Scientist: The target is an effector-associated domain-containing protein from Saprospirales: MHLFSAIRDLIERNQIDAALQSMRTLLDNSPLLQEAIHQSARWKDIQSQIRRGAVGHEDANVTKNQIRDGLLGLQEIEEQEQQPAIPGGNREDGCDVSDCGEDL

The starting binder is this nanobody: QVKLQQSGGGLVQPGGSLRLSCAASESISGRNLYGWYRQAPGNQRELVATIDSDGYTYYADSVKGRFTISRDNAKNTVYLQMNNLEPGDTAVYYCNLRWRPSRSSSGDYWGQGTQVTVSS

Predicted starting complex, target first:
């Protein structure tokens, strides 16, 4: 979907700061915003550790990959919330039809 | 729908300066993100700089120290000051706004593009 394709491009180009900025912006009215803020804090922390020499190359890469995976997961979840209906509609009937994608 | 109207640009010699402007058609409130992208012939569009609603900025490595992004919230306008321009900066520059005040909004808006040419 085009809404998040630019964010995927930023991730692919390793422009994670910008990807995080975009994600927080596009999730502003989403319950997922706090997770985007959390990933932003993780990114800031790992970059600080790299600048100080406080983390090994392999450990830094693991953390960076976890942050990328977290961003891709947030995109996937939010894209599902934007689709008109999921084929097969496996929602449980504890959710009113009007309300499965309620805005925050 | 938000419209983004760009101005500025043109032909400049290496070492010169240009200022690009981009005005939004309505008031932009809440969390939002302006960005400048550029696309040279034969290349993919690439991010140049961003500024969010808290004033936090990001710059691509290729422009750090030479370009400055800024915003004027009263005018709903974002700027790109480009100093010490190099031939490699030649591209069409695009203004971008990410702003999603409701989850039904498109969330991604682009200006029309402005040519910047750096040549002797």
């Amino acid at each position: 979907m085009h809404l998040f394709s630019a964010i995927r491009d930023l991730i692919e180009r390793n422009q994670i700061d910008a990807a995080l900025q975009s994600m927080r912006t596009l999730l502003d009215n989403s319950p997922l915003l706090q997770e985007a803020i959390h990933q932003s804090a993780r990114w800031k922390d790992i970059q600080s550790q790299i600048r100080r020499g406080a983390v090994g190359h392999e450990d830094a890469n693991v953390t960076k990959n976890q942050i990328r995976d977290g961003l891709l997961g947030l995109q996937e979840i939010e894209e599902q919330e934007q689709q008109p209906a999921i084929p097969g509609g496996n929602r449980e009937d504890g959710c009113d039809v009007s309300d499965c994608g309620e805005d925050l | 729908q938000v419209k983004l109207q760009q101005s500025g640009g043109g032909l400049v010699q290496p070492g010169g300066s240009l200022r690009l402007s981009c005005a939004a058609s309505e008031s932009i409130s809440g969390r939002n993100l302006y960005g400048w992208y550029r696309q040279a012939p034969g290349n993919q569009r690439e991010l140049v700089a961003t500024i969010d609603s808290d004033g936090y900025t990001y710059y691509a490595d290729s422009v750090k120290g030479r370009f400055t992004i800024s915003r004027d919230n009263a005018k709903n306008t974002v700027y790109l000051q480009m100093n010490n321009l190099e031939p490699g900066d030649t591209a069409v520059y695009y203004c971008n706004l990410r702003w999603r005040p409701s989850r039904s909004s498109s969330g991604d808006y682009w200006g029309q593009g402005t040519q910047v040419t750096v040549s002797s």

How does it sit?

Colleague: Structures and effects here are all computed, not measured by experiment. Numbering is sequential along each chain, not by an antibody scheme.

The binder's CDR1 residues Arg31 and Leu33 lie against target Thr25, with Arg31 also near the like-charged target Arg24. CDR2 meets target Gln21 and Arg24, while the framework reaches target Leu10 and Arg13. In CDR3, Arg100 and Arg103 form salt bridges with target Glu78.

Scientist: What happens with p.Trp99Arg and p.Pro101Ile in the binder's CDR3?

Colleague: The candidate comes out far behind in the prediction, with no reliable placement. Trp99 only grazed target Thr25, and Pro101 made a backbone hydrogen bond to target Asn29. Both may support the loop's shape.

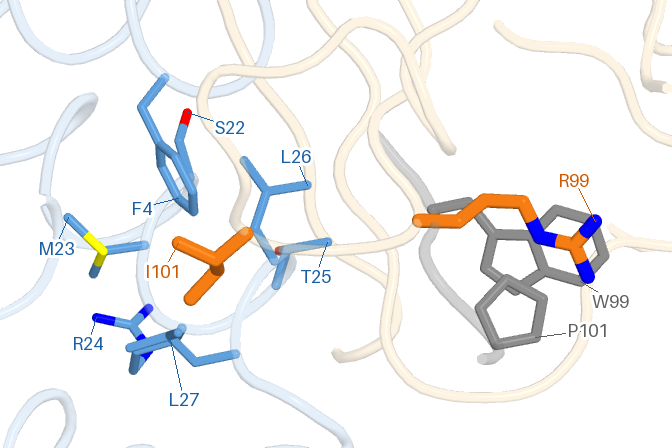
p.Trp99Arg and p.Pro101Ile overlaid on the earlier pose near target Thr25 and Leu26, with old side chains gray, new ones orange and target residues blue. These views use one predicted model apiece and draw its polar contacts as dashes; the text goes by what most predictions agree on, which may be fewer bonds.

Scientist: And p.Arg98Ile with p.Asp108Glu, also in CDR3?

Colleague: The modelled interface deteriorates sharply. Arg98 hydrogen-bonded to target Ser22, and Asp108 rested against target Leu3. The new pose is too uncertain to show what replaces them.

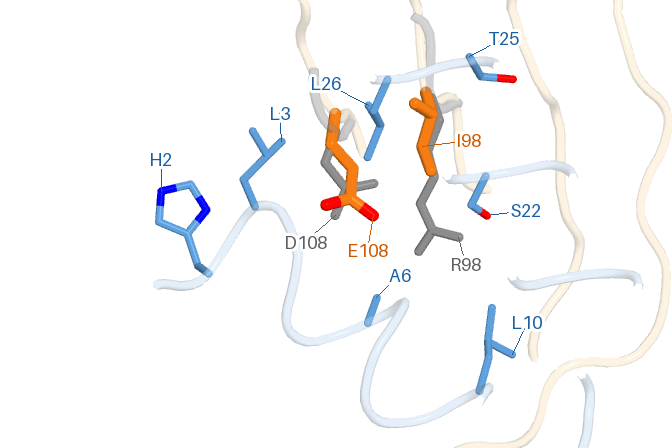
p.Arg98Ile and p.Asp108Glu on the earlier pose, near target Leu3 and Ser22.

Scientist: What about p.Ser106Met and p.Gly107Pro in that loop?

Colleague: Predicted affinity decreases greatly, and no dependable pose emerges. Both original residues merely brushed target Leu3, with Gly107 also skimming target Leu26. Proline may forbid a bend that glycine allows.

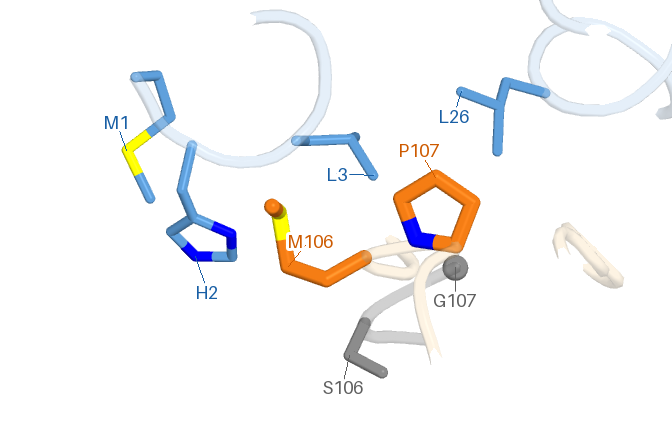
p.Ser106Met and p.Gly107Pro on the earlier pose, near target Leu3 and Leu26.

Scientist: Suppose p.Arg98Ile and p.Asp108Glu come with p.Ser106Pro.

Colleague: The modelled interface improves, making this the current lead. Ile98 trades arginine's hydrogen bond for packing against target Ile7, Ser22, Thr25 and Leu26, a partly hydrophobic patch. Glu108 hydrogen-bonds to the backbone of target Phe4, Ser5 and Ala6, where a helix begins and exposed amides suit a carboxylate.

The pose shifts. Framework Tyr37 gains target Ala6, and Arg45 gains target Ser5 and Asp9. Binder Arg31 leaves target Arg24, while CDR2 loses bonds to target Gln21 and Arg24.

Pro106 scarcely touches the target, yet it alone separates this candidate from the earlier pair, so it probably shapes the loop.

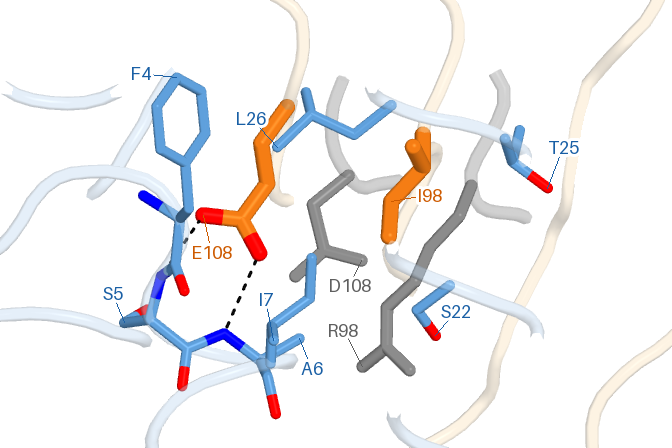
p.Arg98Ile and p.Asp108Glu with target Phe4 to Ile7, Ser22, Thr25 and Leu26.

Scientist: From there, what do p.Arg31Gly, p.Tyr56Val and p.Arg100Ile do across the CDRs?

Colleague: Together they are predicted to be severely damaging, leaving the placement unresolved. Arg31 packed against target Thr25 and Asp28, and Tyr56 grazed target Gln21. Isoleucine cannot reproduce Arg100's salt bridge to target Glu78, though the loss could have several causes.

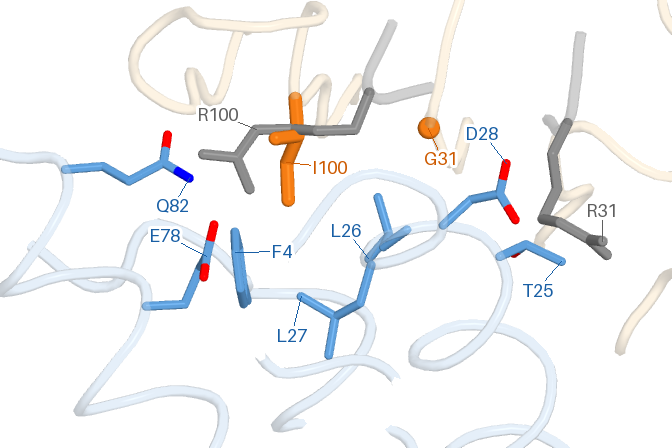
p.Arg31Gly and p.Arg100Ile with target Thr25, Asp28 and Glu78.

Scientist: How about p.Ser105Tyr and p.Tyr109Val in CDR3?

Colleague: The modelled interaction gets much weaker, without a trustworthy pose. Ser105 made a backbone hydrogen bond to target Gln82, which a bulky ring might disturb. Tyr109 had no persistent contact.

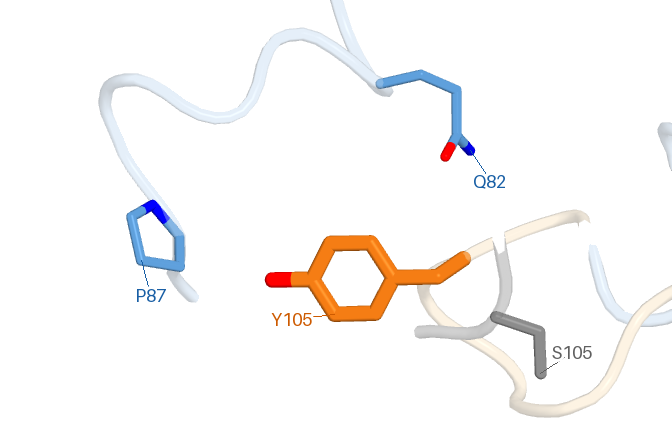
p.Ser105Tyr with target Gln82 and Pro87.

Scientist: And p.Tyr58Asp in CDR2 with p.Ser104Arg in CDR3?

Colleague: This candidate comes out ahead in the prediction and becomes the current lead. Asp58 gives up tyrosine's faint contact with target Gln15, Arg104 brushes target Gln82 where serine had no steady partner, and binder Asp52 loses a hydrogen bond to target Gln21. These contacts don't explain the gain.

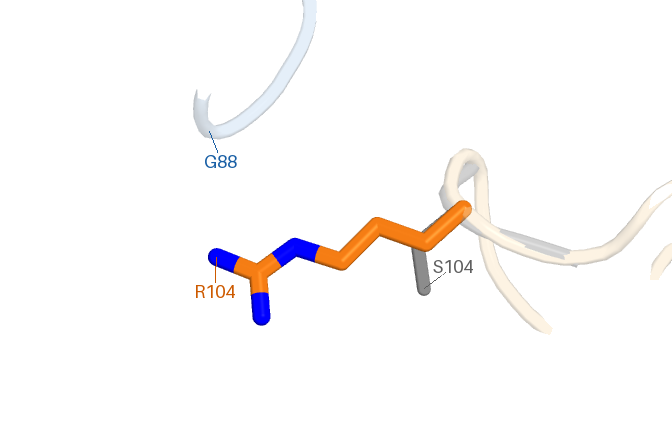
p.Ser104Arg with target Gly88.

Scientist: What follows from p.Leu33Glu in CDR1 and p.Arg103Gln in CDR3?

Colleague: Predicted affinity decreases steeply, and the pose becomes uncertain. Leu33 packed against target Gln21, Ser22 and Thr25, where a charge may be costly to bury. Arg103 formed salt bridges with target Glu78 and Glu81, which neutral glutamine cannot do.

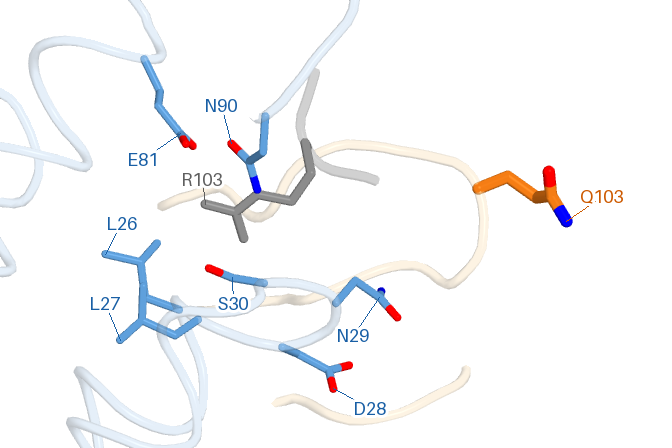
p.Arg103Gln on the earlier pose, near target Asp28, Asn29 and Glu81.

Scientist: Take p.Asn32Asp in CDR1 with p.Arg100Tyr.

Colleague: The modelled interface deteriorates badly, with no convincing placement. Asn32 only skimmed target Thr25. Tyrosine might pack on target Leu26 as Arg100 did, but it lacks the charge to pair with target Glu78.

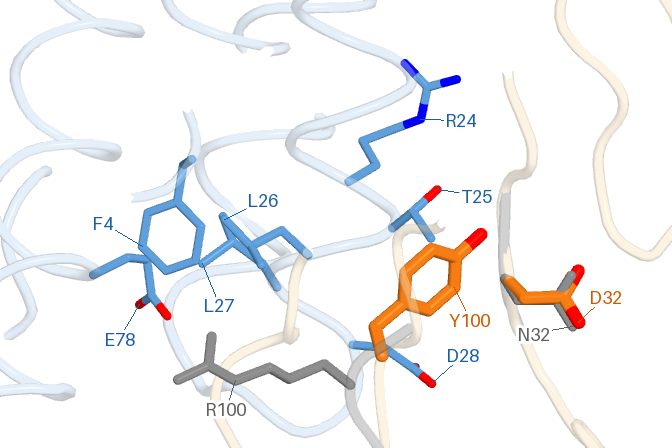
p.Asn32Asp and p.Arg100Tyr on the earlier pose, near target Thr25, Leu26 and Glu78.

Scientist: What about p.Pro101Ile with p.Pro106Ser?

Colleague: They are predicted to be highly damaging, and the binder finds no reliable position. Pro101 hydrogen-bonded through the backbone to target Asn29, while Pro106 grazed target Phe4 and Gln82. Removing both prolines plausibly loosens CDR3.

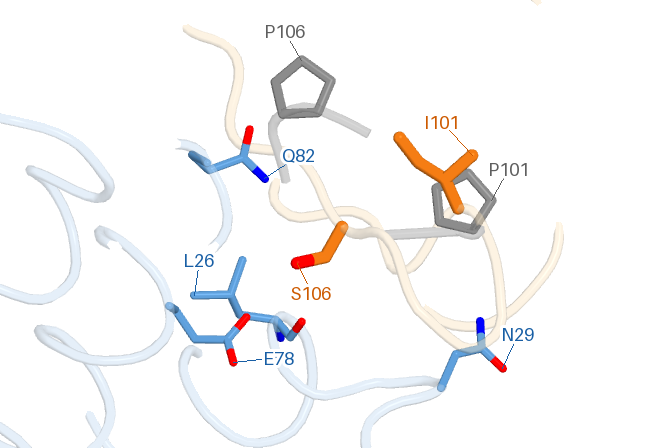
p.Pro101Ile and p.Pro106Ser on the earlier pose, near target Asn29 and Gln82.

Scientist: And p.Leu33Ile with p.Arg103Lys?

Colleague: This pair comes out far behind in the prediction, again without a settled pose. Isoleucine branches differently from Leu33, which lay against the target helix. Lysine keeps Arg103's charge but lacks the broad guanidinium group that can reach target Glu78, Glu81 and the Asp28 backbone. Either shape change could matter.

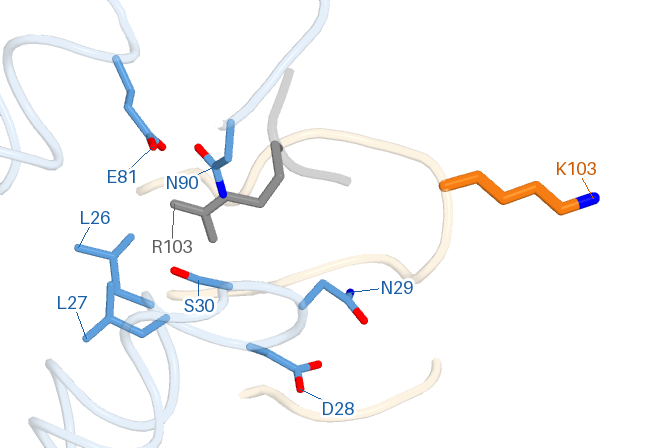
p.Arg103Lys on the earlier pose, near target Asp28, Ser30 and Glu81.

Scientist: How do p.Ile98Tyr and p.Glu108Asp fare?

Colleague: The modelled interaction gets far weaker, and the placement is unclear. Tyrosine may be too large for Ile98's site between target Ile7 and Leu26. Aspartate also shortens Glu108's reach toward the target backbone.

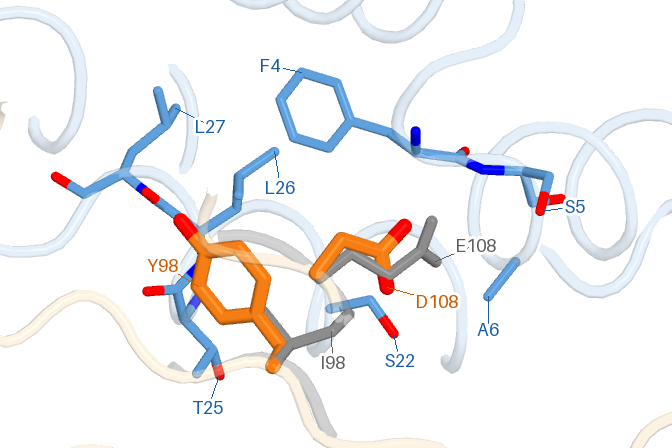
p.Ile98Tyr and p.Glu108Asp on the earlier pose, near target Phe4 to Ala6 and Leu26.

Scientist: What do p.Leu33Lys and p.Ser105Gly do?

Colleague: Predicted affinity decreases greatly. Lys33 hydrogen-bonds to target Gln21 and Ser22 but loses leucine's packing on Ser22 and Thr25. Gly105 loses the backbone bond to target Gln82. The new polar contacts, including a salt bridge from binder Arg100 to target Glu81, apparently don't compensate.

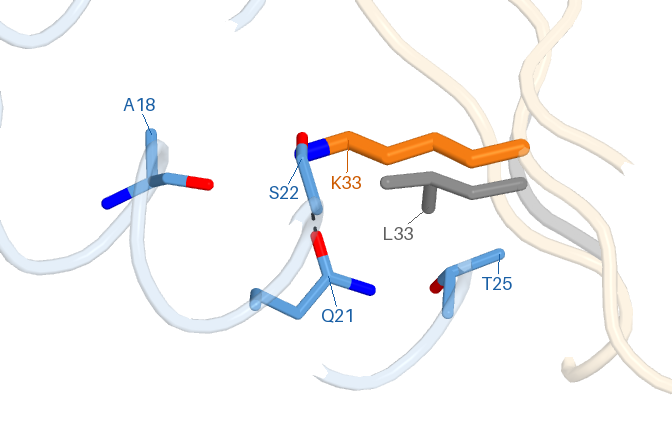
p.Leu33Lys with target Ala18, Gln21, Ser22 and Thr25.

Scientist: And p.Arg103Phe, p.Arg104Gln and p.Glu108Asp together?

Colleague: The candidate comes out behind in the prediction. Phe103 loses the salt bridges to target Glu78 and Glu81, Gln104 has no steady partner, and binder Pro106 gains a backbone bond to target Gln82. Asp108 keeps glutamate's contacts, which casts suspicion on the lost arginines here and on Tyr98 earlier.

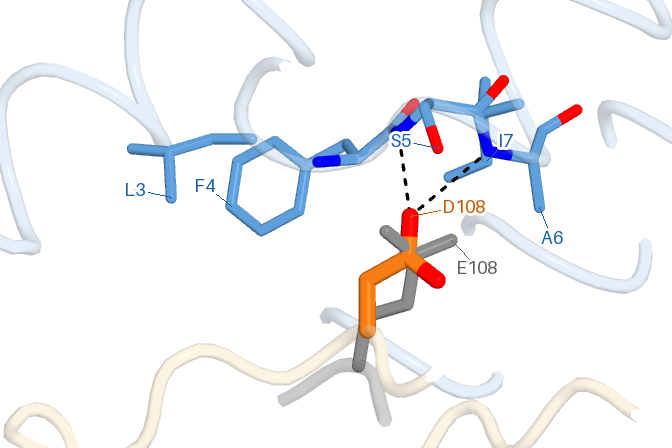
p.Glu108Asp with target Leu3 to Ile7.

Scientist: What about p.Arg104Leu, p.Gly107Tyr and p.Glu108Val?

Colleague: The modelled interface deteriorates, and the binder adopts a different pose. Leu104 packs against target Gly73, Glu76, Ile77 and Gln80, and Tyr107 bonds to the target Glu92 backbone. Val108 rests on target Pro31. Lacking a carboxylate, it cannot cap the helix at target Phe4 to Ala6, which may explain the move.

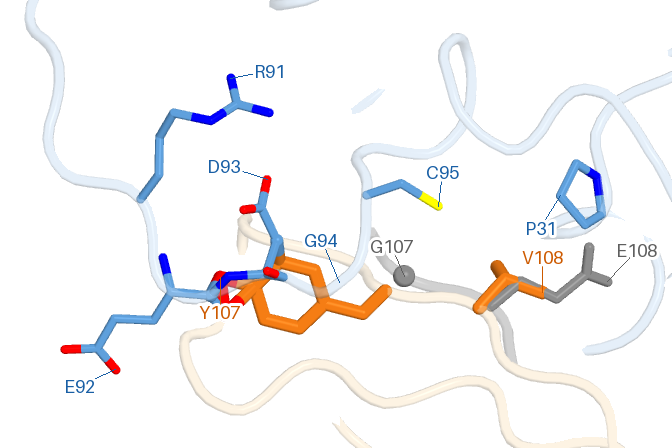
p.Gly107Tyr and p.Glu108Val near target Pro31 and Glu92, with the old binder laid onto the new pose.

Scientist: And p.Ile98Thr, p.Arg104Leu and p.Pro106Leu?

Colleague: The modelled interaction gets much weaker, and the pose shifts. Smaller, polar Thr98 keeps only target Leu26 from isoleucine's patch, while Leu104 still just grazes target Gln82. Leu106 packs against target Leu3, Phe4 and Gln82 but lacks proline's rigidity. Binder Tyr37 swaps packing for hydrogen bonds, and Leu33 slips off target Gln21 and Thr25. Lost packing plausibly outweighs the additions.

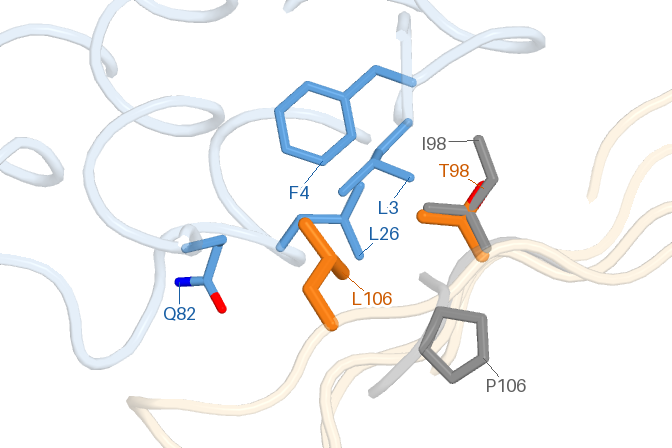
p.Ile98Thr and p.Pro106Leu near target Leu3, Phe4 and Leu26, with the old binder laid onto the new pose.

Scientist: Which design is best overall?

Colleague: The current lead, carrying p.Tyr58Asp, p.Arg98Ile, p.Ser104Arg, p.Ser106Pro and p.Asp108Glu, comes out far ahead of the start, with a confidently predicted interface: QVKLQQSGGGLVQPGGSLRLSCAASESISGRNLYGWYRQAPGNQRELVATIDSDGYTDYADSVKGRFTISRDNAKNTVYLQMNNLEPGDTAVYYCNLIWRPSRRSPGEYWGQGTQVTVSS

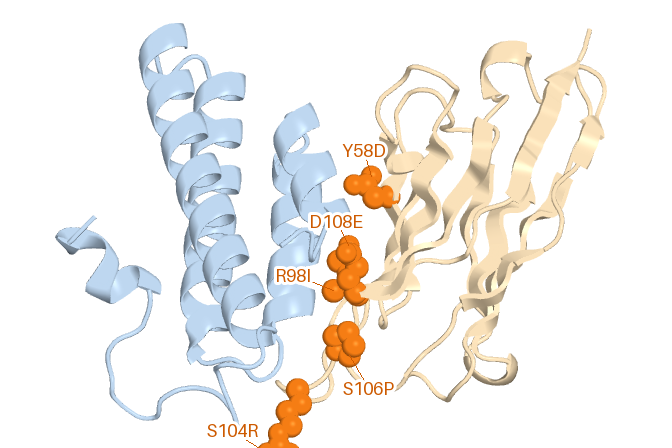
The final complex, with the target pale blue, the binder pale orange and side chains that differ from the start as orange spheres.

Scientist: So what does this target want from a binder?

Colleague: The predictions favor leucine at binder position 33 against target Gln21, Ser22 and Thr25, and isoleucine at 98 beside target Ile7 and Leu26, provided Pro106 accompanies it. They favor a carboxylate at 108 for the backbone of target Phe4 to Ala6, and arginines at 100 and 103 for the acidic patch around target Glu78.

Binder Pro101 and Ser105 supply backbone bonds, and Arg31 pairs with target Asp28. The framework contributes too, with Tyr37 and Trp110 on target Ala6, and Arg45 and Glu46 pairing with target Asp9 and Arg13.

The predictions disfavor charge at binder position 33, bulky or polar replacements for Ile98, and removing the CDR3 prolines or salt-bridging arginines. Since the substitutions come in groups, most of these individual preferences remain inferences.